# Side-chain substitutions in a minibinder against PasT

The target is the persistence and stress-resistance toxin PasT from Betaproteobacteria, possibly a single domain of it: MPTVRKSVIVARPAEALFALVDDVEQYPSFLPWCSGATLIERTPTITQGRIEIDYHGLKSHVATINRKEPPEWMHLDFTEGPFERFHGHWHFTPLGADGCRVEFALDYAFDSKAIELVLGPVFGHIAETLVDRFVARAEAQNP

The starting design is a 64-residue minibinder: MSDEERRRERRRRALEIGYAKLSRYIAALRAETRGNPTREVREDLATLEESKRRVARALRELDQ

Predicted starting complex, target first:
Amino acid sequence: MPTVRKSVIVARPAEALFALVDDVEQYPSFLPWCSGATLIERTPTITQGRIEIDYHGLKSHVATINRKEPPEWMHLDFTEGPFERFHGHWHFTPLGADGCRVEFALDYAFDSKAIELVLGPVFGHIAETLVDRFVARAEAQNP
Amino acid sequence: MSDEERRRERRRRALEIGYAKLSRYIAALRAETRGNPTREVREDLATLEESKRRVARALRELDQ
């Protein structure tokens, strides 16, 4: 059962990192594997969206319902995708006025062995590099 | 034809399709970056090659 856990310290406020993660409709602009995104619903406690994945021609998708407490945490559960299980967690801990610790955890399992063999290394690579891509995006924005 | 045989045949077809797609995508990515691929592209190629190896192994195991 694949699991991913990442932790990094970023010289940006927790609010900035949280906002980037919550802004799912902007994912195609900075995640090279993300070919499309649809915001389904955003409330103060829920963000629901669908993203399309195109990894050099390998296509997939995931839709999630994300429960959140801005800017502290977000819990992701899938509603559509090639998964038997998919649970994600983001946590943003302020470190002074201008920094935060960003933590990401993802536990998932594909719903078929054939899909796992084809997509497993791809999803693993995407998940392992995800935090770094958000950090790079945050660092590219005005401080 | 048993349910088990139908499932195995569907799995074989899915793996064969996946193998062909991975082969095509790897070739296209290599052609796009002929000369000097970036580190990111080399990592992407390695990732796709790993998927291809896993699929090839599974196909061999189905034939045993």

The site on the target joins a strand-and-loop segment (Tyr55, His56, Gly57, Leu58) to a largely nonpolar helical surface (Ala114, Leu117, Val118, Pro121, Val122), and also includes Lys113, His125 and Arg133. The binder lays two helices across it.

All structures and effects on binding here are computed rather than measured, with outcomes reflecting how each predicted interface is rated. Each trial starts from the parent, the best design so far.

Trial 1. With glutamate in place of Ala58, on the binder's second helix, the modelled interface is essentially unchanged. Alanine only grazes target Leu117, whereas glutamate rests against it and forms a salt bridge with target Lys113. Binder Leu15 also reaches Leu117. The charge pair may gain little over interacting with water, and the starting design remains the parent.

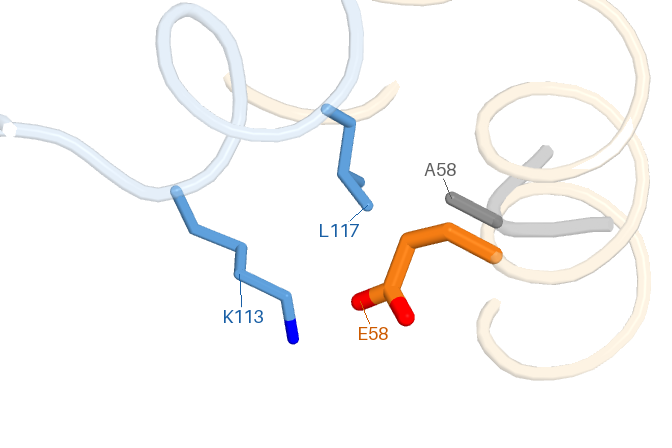
Glutamate in place of binder Ala58 near target Lys113 and Leu117, with the old side chain gray, the new one orange and target residues blue. Throughout, dashed lines are the polar contacts of just the one model drawn; the text counts only contacts that most of the models share.

Trial 2. This variant has lysine in place of Leu22, alanine in place of Tyr25, phenylalanine in place of Leu29 and leucine in place of Glu50. The modelled interface deteriorates sharply. In the parent, the first three lie along the first helix and cover target His56, Gly57 and Leu58, while Glu50 meets target Pro121. The variant cannot be placed reliably and is dropped. Lost nonpolar cover over target Leu58 is a plausible cause.

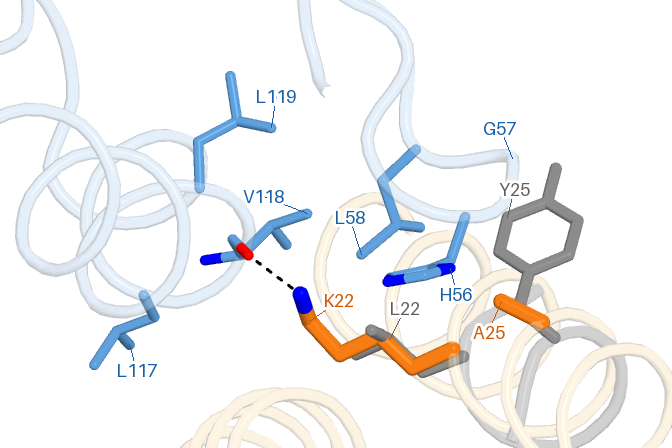
Lysine in place of binder Leu22 and alanine in place of Tyr25, with target His56 to Leu58 and Leu117 to Leu119.

Trial 3. With asparagine in place of Leu22, serine in place of Glu40, lysine in place of Leu48 and leucine in place of Arg54, the modelled interface deteriorates greatly. The parent's Leu22 and Leu48 both touch target Leu58, its Glu40 pairs with target Arg133, and its Arg54 lies against target Pro121. No dependable complex emerges, perhaps because polar groups now face a nonpolar patch, though the four effects cannot be separated. The parent stays.

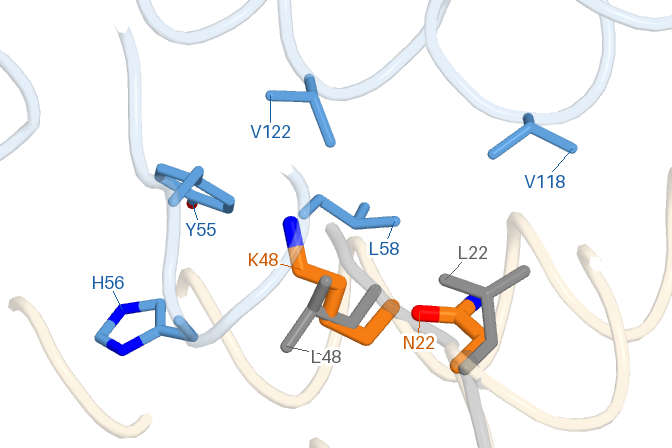
Lysine in place of binder Leu48 and asparagine in place of Leu22, overlaid on the parent's pose beside target Tyr55, His56 and Leu58.

Trial 4. Here the binder carries aspartate in place of Glu4, alanine in place of Thr33, glycine in place of Arg34 and glutamate in place of Ala58. The modelled interface improves, and this becomes the parent. Binder Glu58 and Leu15 settle against target Leu117, while binder Arg11 comes near the like-charged target Lys113. Positions 4 and 33 in the first helix and 34 in the loop make no lasting target contact before or after. Since Glu58 alone makes no clear difference in trial 1, the contacts do not explain the gain.

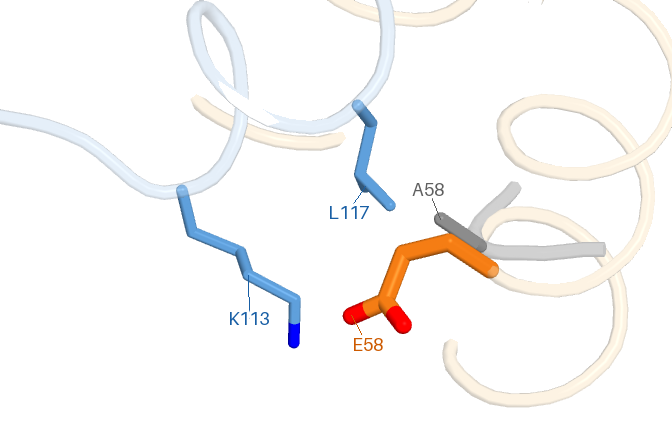
Glutamate in place of binder Ala58, with target Lys113 and Leu117.

Trial 5. The substitutions are isoleucine in place of Leu15, methionine in place of Glu43, phenylalanine in place of Leu48 and methionine in place of Val55. The modelled interface deteriorates severely. The parent's Leu15 and Val55 fit against the target's helical surface, its Leu48 sits by target Tyr55, and its Glu43 skims target Tyr55 and His125. The variant's placement is uncertain, and it is discarded. All the new side chains are nonpolar, which suggests that shape matters as well as hydrophobicity.

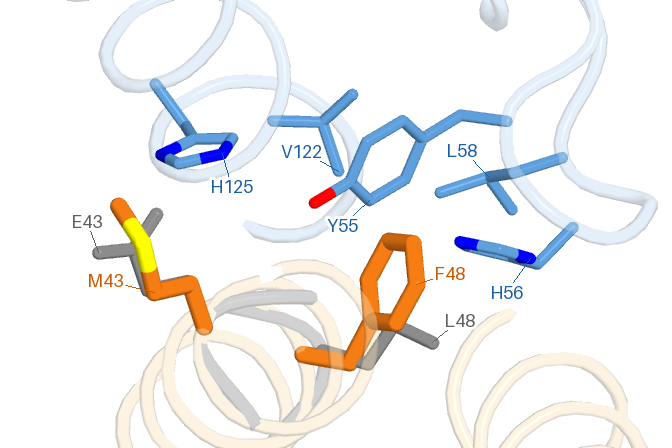
Phenylalanine in place of binder Leu48 and methionine in place of Glu43, overlaid on the parent's pose near target Tyr55, His56, Leu58 and His125.

Trial 6. With isoleucine in place of Tyr25, on the first helix, the modelled interface deteriorates. Tyrosine covers target Gly57 and Leu58 and hydrogen-bonds to the Gly57 backbone. Isoleucine touches target His56 and Leu58, but its side chain cannot make that bond. Binder Lys21 now bonds to Gly57, while binder Leu48 loses target His56. The rearranged contacts seem a poor replacement for the ring, and Tyr25 stays.

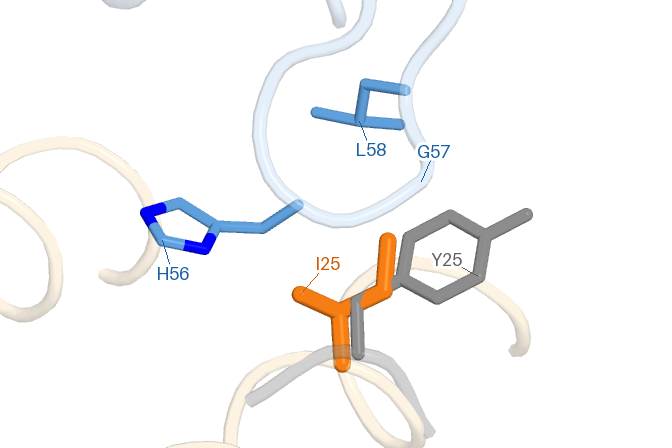
Isoleucine in place of binder Tyr25, with target His56, Gly57 and Leu58.

Trial 7. Isoleucine in place of Asp44, on the second helix, makes the modelled interface deteriorate drastically. Aspartate nestles against target Tyr55 and His56 and hydrogen-bonds to both. Isoleucine offers these polar rings no partner, which probably explains why the prediction finds no convincing arrangement. Asp44 is kept.

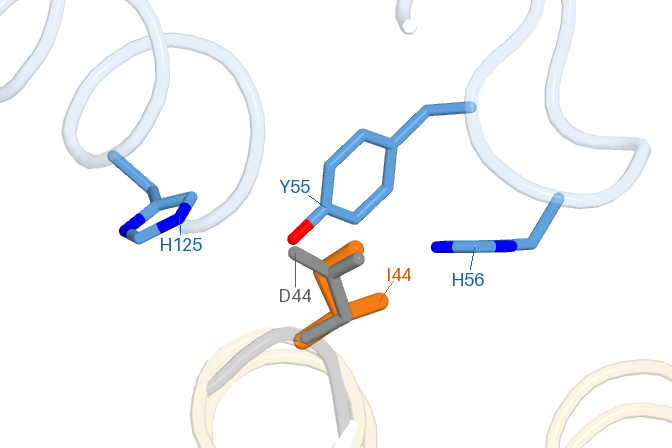
Isoleucine in place of binder Asp44, overlaid on the parent's pose with target Tyr55, His56 and His125.

Trial 8. When the first helix has tyrosine in place of Gly18, the modelled interface deteriorates. Glycine scarcely reaches target Val118. Tyrosine leans on it, but binder Val55 loses its own contact there, and binder Arg54 picks up target Leu117. The ring appears to displace existing packing, so the parent retains glycine.

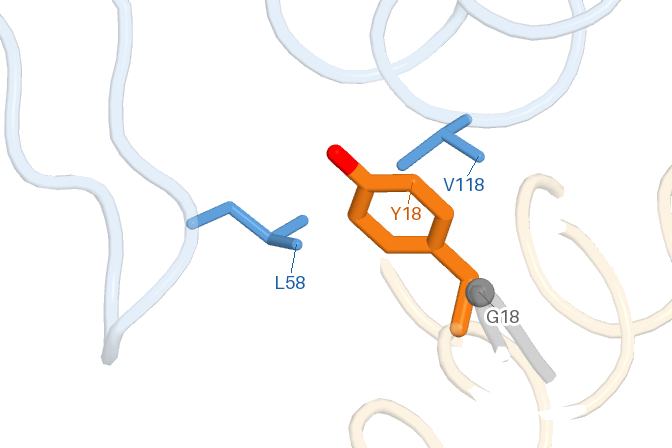
Tyrosine in place of binder Gly18, with target Leu58 and Val118.

Trial 9. With glutamate in place of both Tyr25 and Val55, aspartate in place of Glu40 and alanine in place of Glu58, the modelled interface deteriorates steeply. No trustworthy complex results, and nothing is kept. The parent's Tyr25 covers target Leu58 and its Val55 covers target Leu117 and Val118, so burying charges there is a likely cost. Shortening binder residues 40 and 58 may also compromise their contacts with target Arg133 and Leu117.

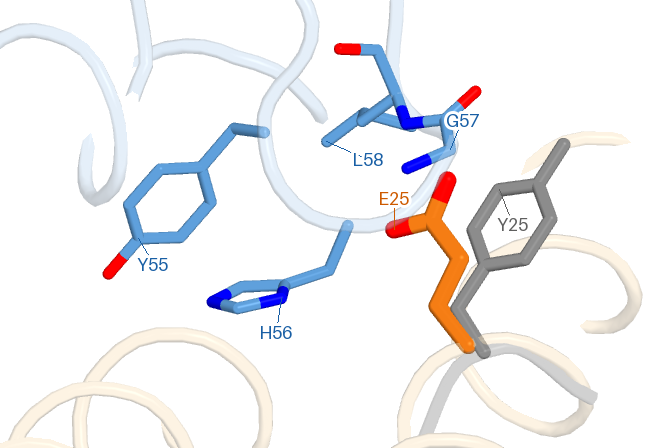
Glutamate in place of binder Tyr25, overlaid on the parent's pose with target Tyr55 to Leu58.

Trial 10. With leucine in place of Arg54, on the second helix, the modelled interface improves. Both side chains lie against target Pro121, but leucine may suit its nonpolar ring better. The close approach of binder Arg11's charge to that of target Lys113 also disappears. This is the new parent. The same substitution appears in trial 3, so a losing combination can hide a useful change.

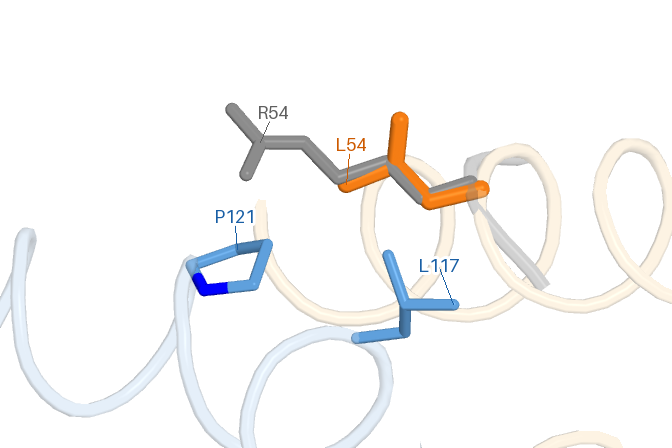
Leucine in place of binder Arg54, with target Leu117 and Pro121.

Trial 11. This variant combines alanine in place of Arg11, leucine in place of Tyr25, phenylalanine in place of Thr47 and methionine in place of Leu48. The modelled interface holds about level. Ala11 gives up target Lys113, and Leu25 still covers target Gly57 and Leu58 without the hydrogen bond. Phe47 trades target Tyr55 for His125, while Met48 keeps target Tyr55 and His56. Elsewhere, binder Leu22 gains target Val118, and target Leu117 gains a backbone hydrogen bond from binder Ser51 but loses binder Leu15. Gains and losses may cancel, and the parent stands.

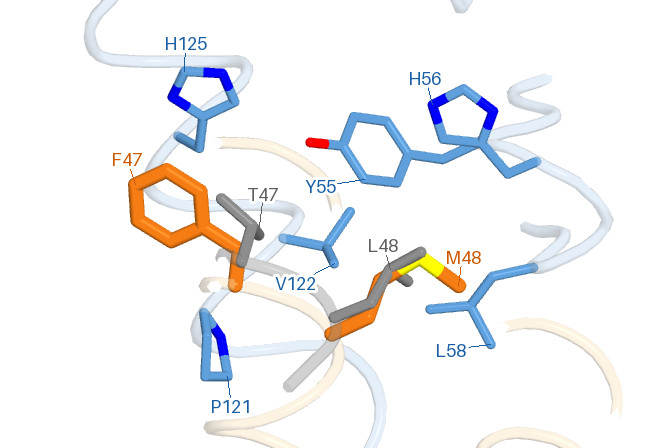
Phenylalanine in place of binder Thr47 and methionine in place of Leu48, with target Tyr55, His56, Pro121, Val122 and His125.

Trial 12. Given aspartate in place of Glu40, tyrosine in place of Leu48, threonine in place of Ser51 and glutamine in place of Glu58, the modelled interface deteriorates sharply. The parent's glutamates pair with target Arg133 and Lys113, its Leu48 meets target Tyr55 and His56, and its Ser51 hydrogen-bonds to the backbone of target Val118. Central crowding or disrupted charge pairs could be responsible, but the variant's position is too uncertain to tell. It is set aside.

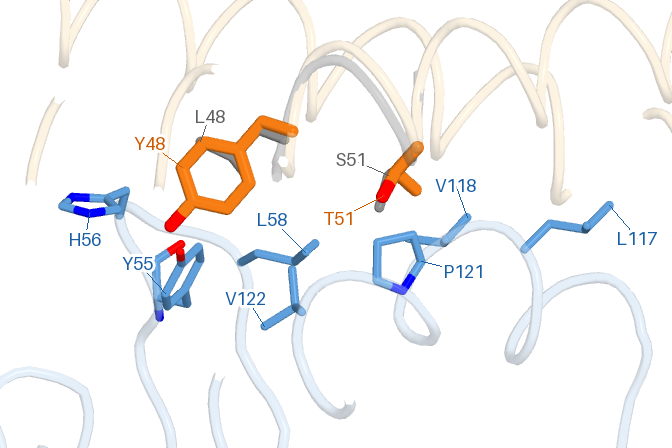
Threonine in place of binder Ser51 and tyrosine in place of Leu48, overlaid on the parent's pose near target Tyr55, His56, Val118 and Pro121.

Trial 13. When the first helix has leucine in place of Arg11, the modelled interface improves. Arginine touches target Lys113, and leucine touches both Lys113 and Ala114. Binder Glu58 adds packing against Lys113, and binder Leu48 regains target Leu58. Removing a positive charge beside the lysine while supplying nonpolar contact probably helps. Leu11 is carried forward.

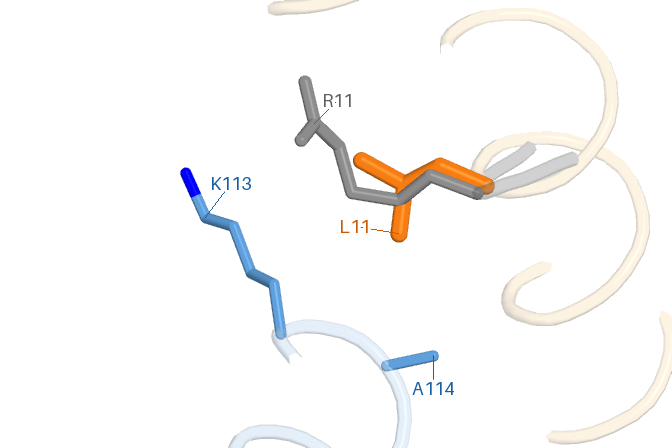
Leucine in place of binder Arg11, with target Lys113 and Ala114.

Trial 14. With tryptophan in place of Leu54, the modelled interface deteriorates greatly. Leucine meets target Pro121, while tryptophan spreads over target Leu117, Gly120 and Pro121. The broader contact does not explain the loss, although the bulky ring may be hard to accommodate. Leu54 stays.

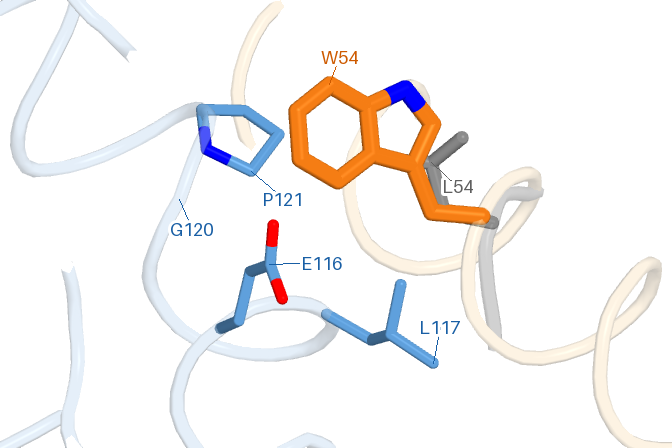
Tryptophan in place of binder Leu54, with target Glu116, Leu117, Gly120 and Pro121.

Trial 15. Valine in place of Thr47, on the second helix, leaves the modelled interface much as it is. These similarly shaped residues both touch target Tyr55, Pro121, Val122 and His125, so the hydroxyl seems dispensable. Binder Glu58 loses its packing against target Lys113. The parent is retained.

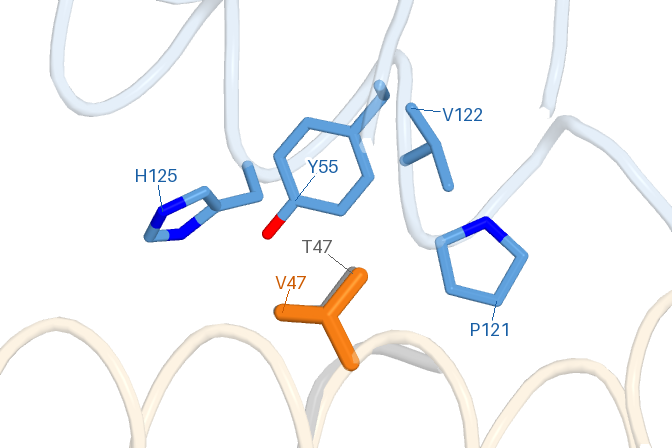
Valine in place of binder Thr47, with target Tyr55, Pro121, Val122 and His125.

Trial 16. With threonine in place of Val55, also on the second helix, the modelled interface shows little change. Valine sits against target Leu117 and Val118, whereas threonine only brushes them, and binder Leu48 loses target Leu58. A small uncharged residue appears tolerable even with looser contact, but the parent keeps valine.

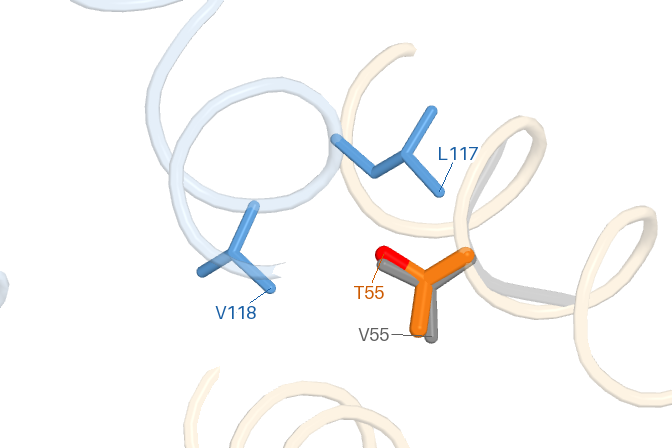
Threonine in place of binder Val55, with target Leu117 and Val118.

The best design is that of trial 13, whose modelled interface is greatly improved over the start. It carries Asp4, Leu11, Ala33, Gly34, Leu54 and Glu58: MSDDERRRERLRRALEIGYAKLSRYIAALRAEAGGNPTREVREDLATLEESKRLVARELRELDQ

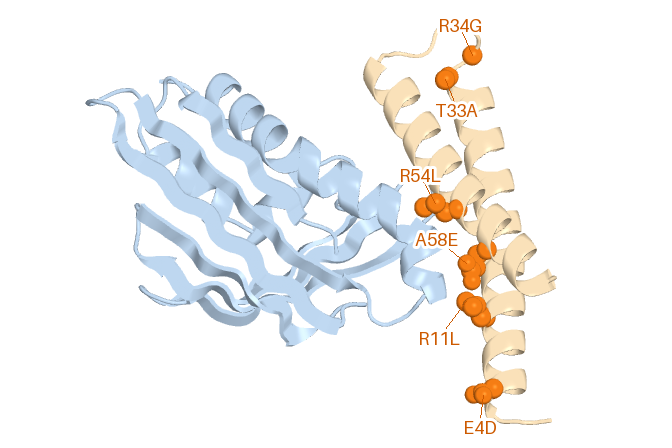
The final complex, with the target pale blue, the binder pale orange and side chains that differ from the start as orange spheres.

Against the target's strand-and-loop segment, the predictions favor binder Asp44 as a hydrogen-bond partner for target Tyr55 and His56, with binder Leu22, Tyr25, Leu29 and Leu48 providing cover. Along the target's helical surface, they favor leucine over arginine at binder positions 11 and 54. Binder Leu15, Ser51 and Val55 complete that face, with threonine tolerated at 55 and either threonine or valine at 47. Binder Glu40 and Glu58 pair with target Arg133 and Lys113, though neither is shown to help on its own.

The predictions disfavor isoleucine at binder positions 25 and 44, and bulky rings at 18 and 54. Less certainly, because the evidence comes from combined substitutions, they also argue against charges at 22, 25, 48 and 55, and aromatic residues at 48.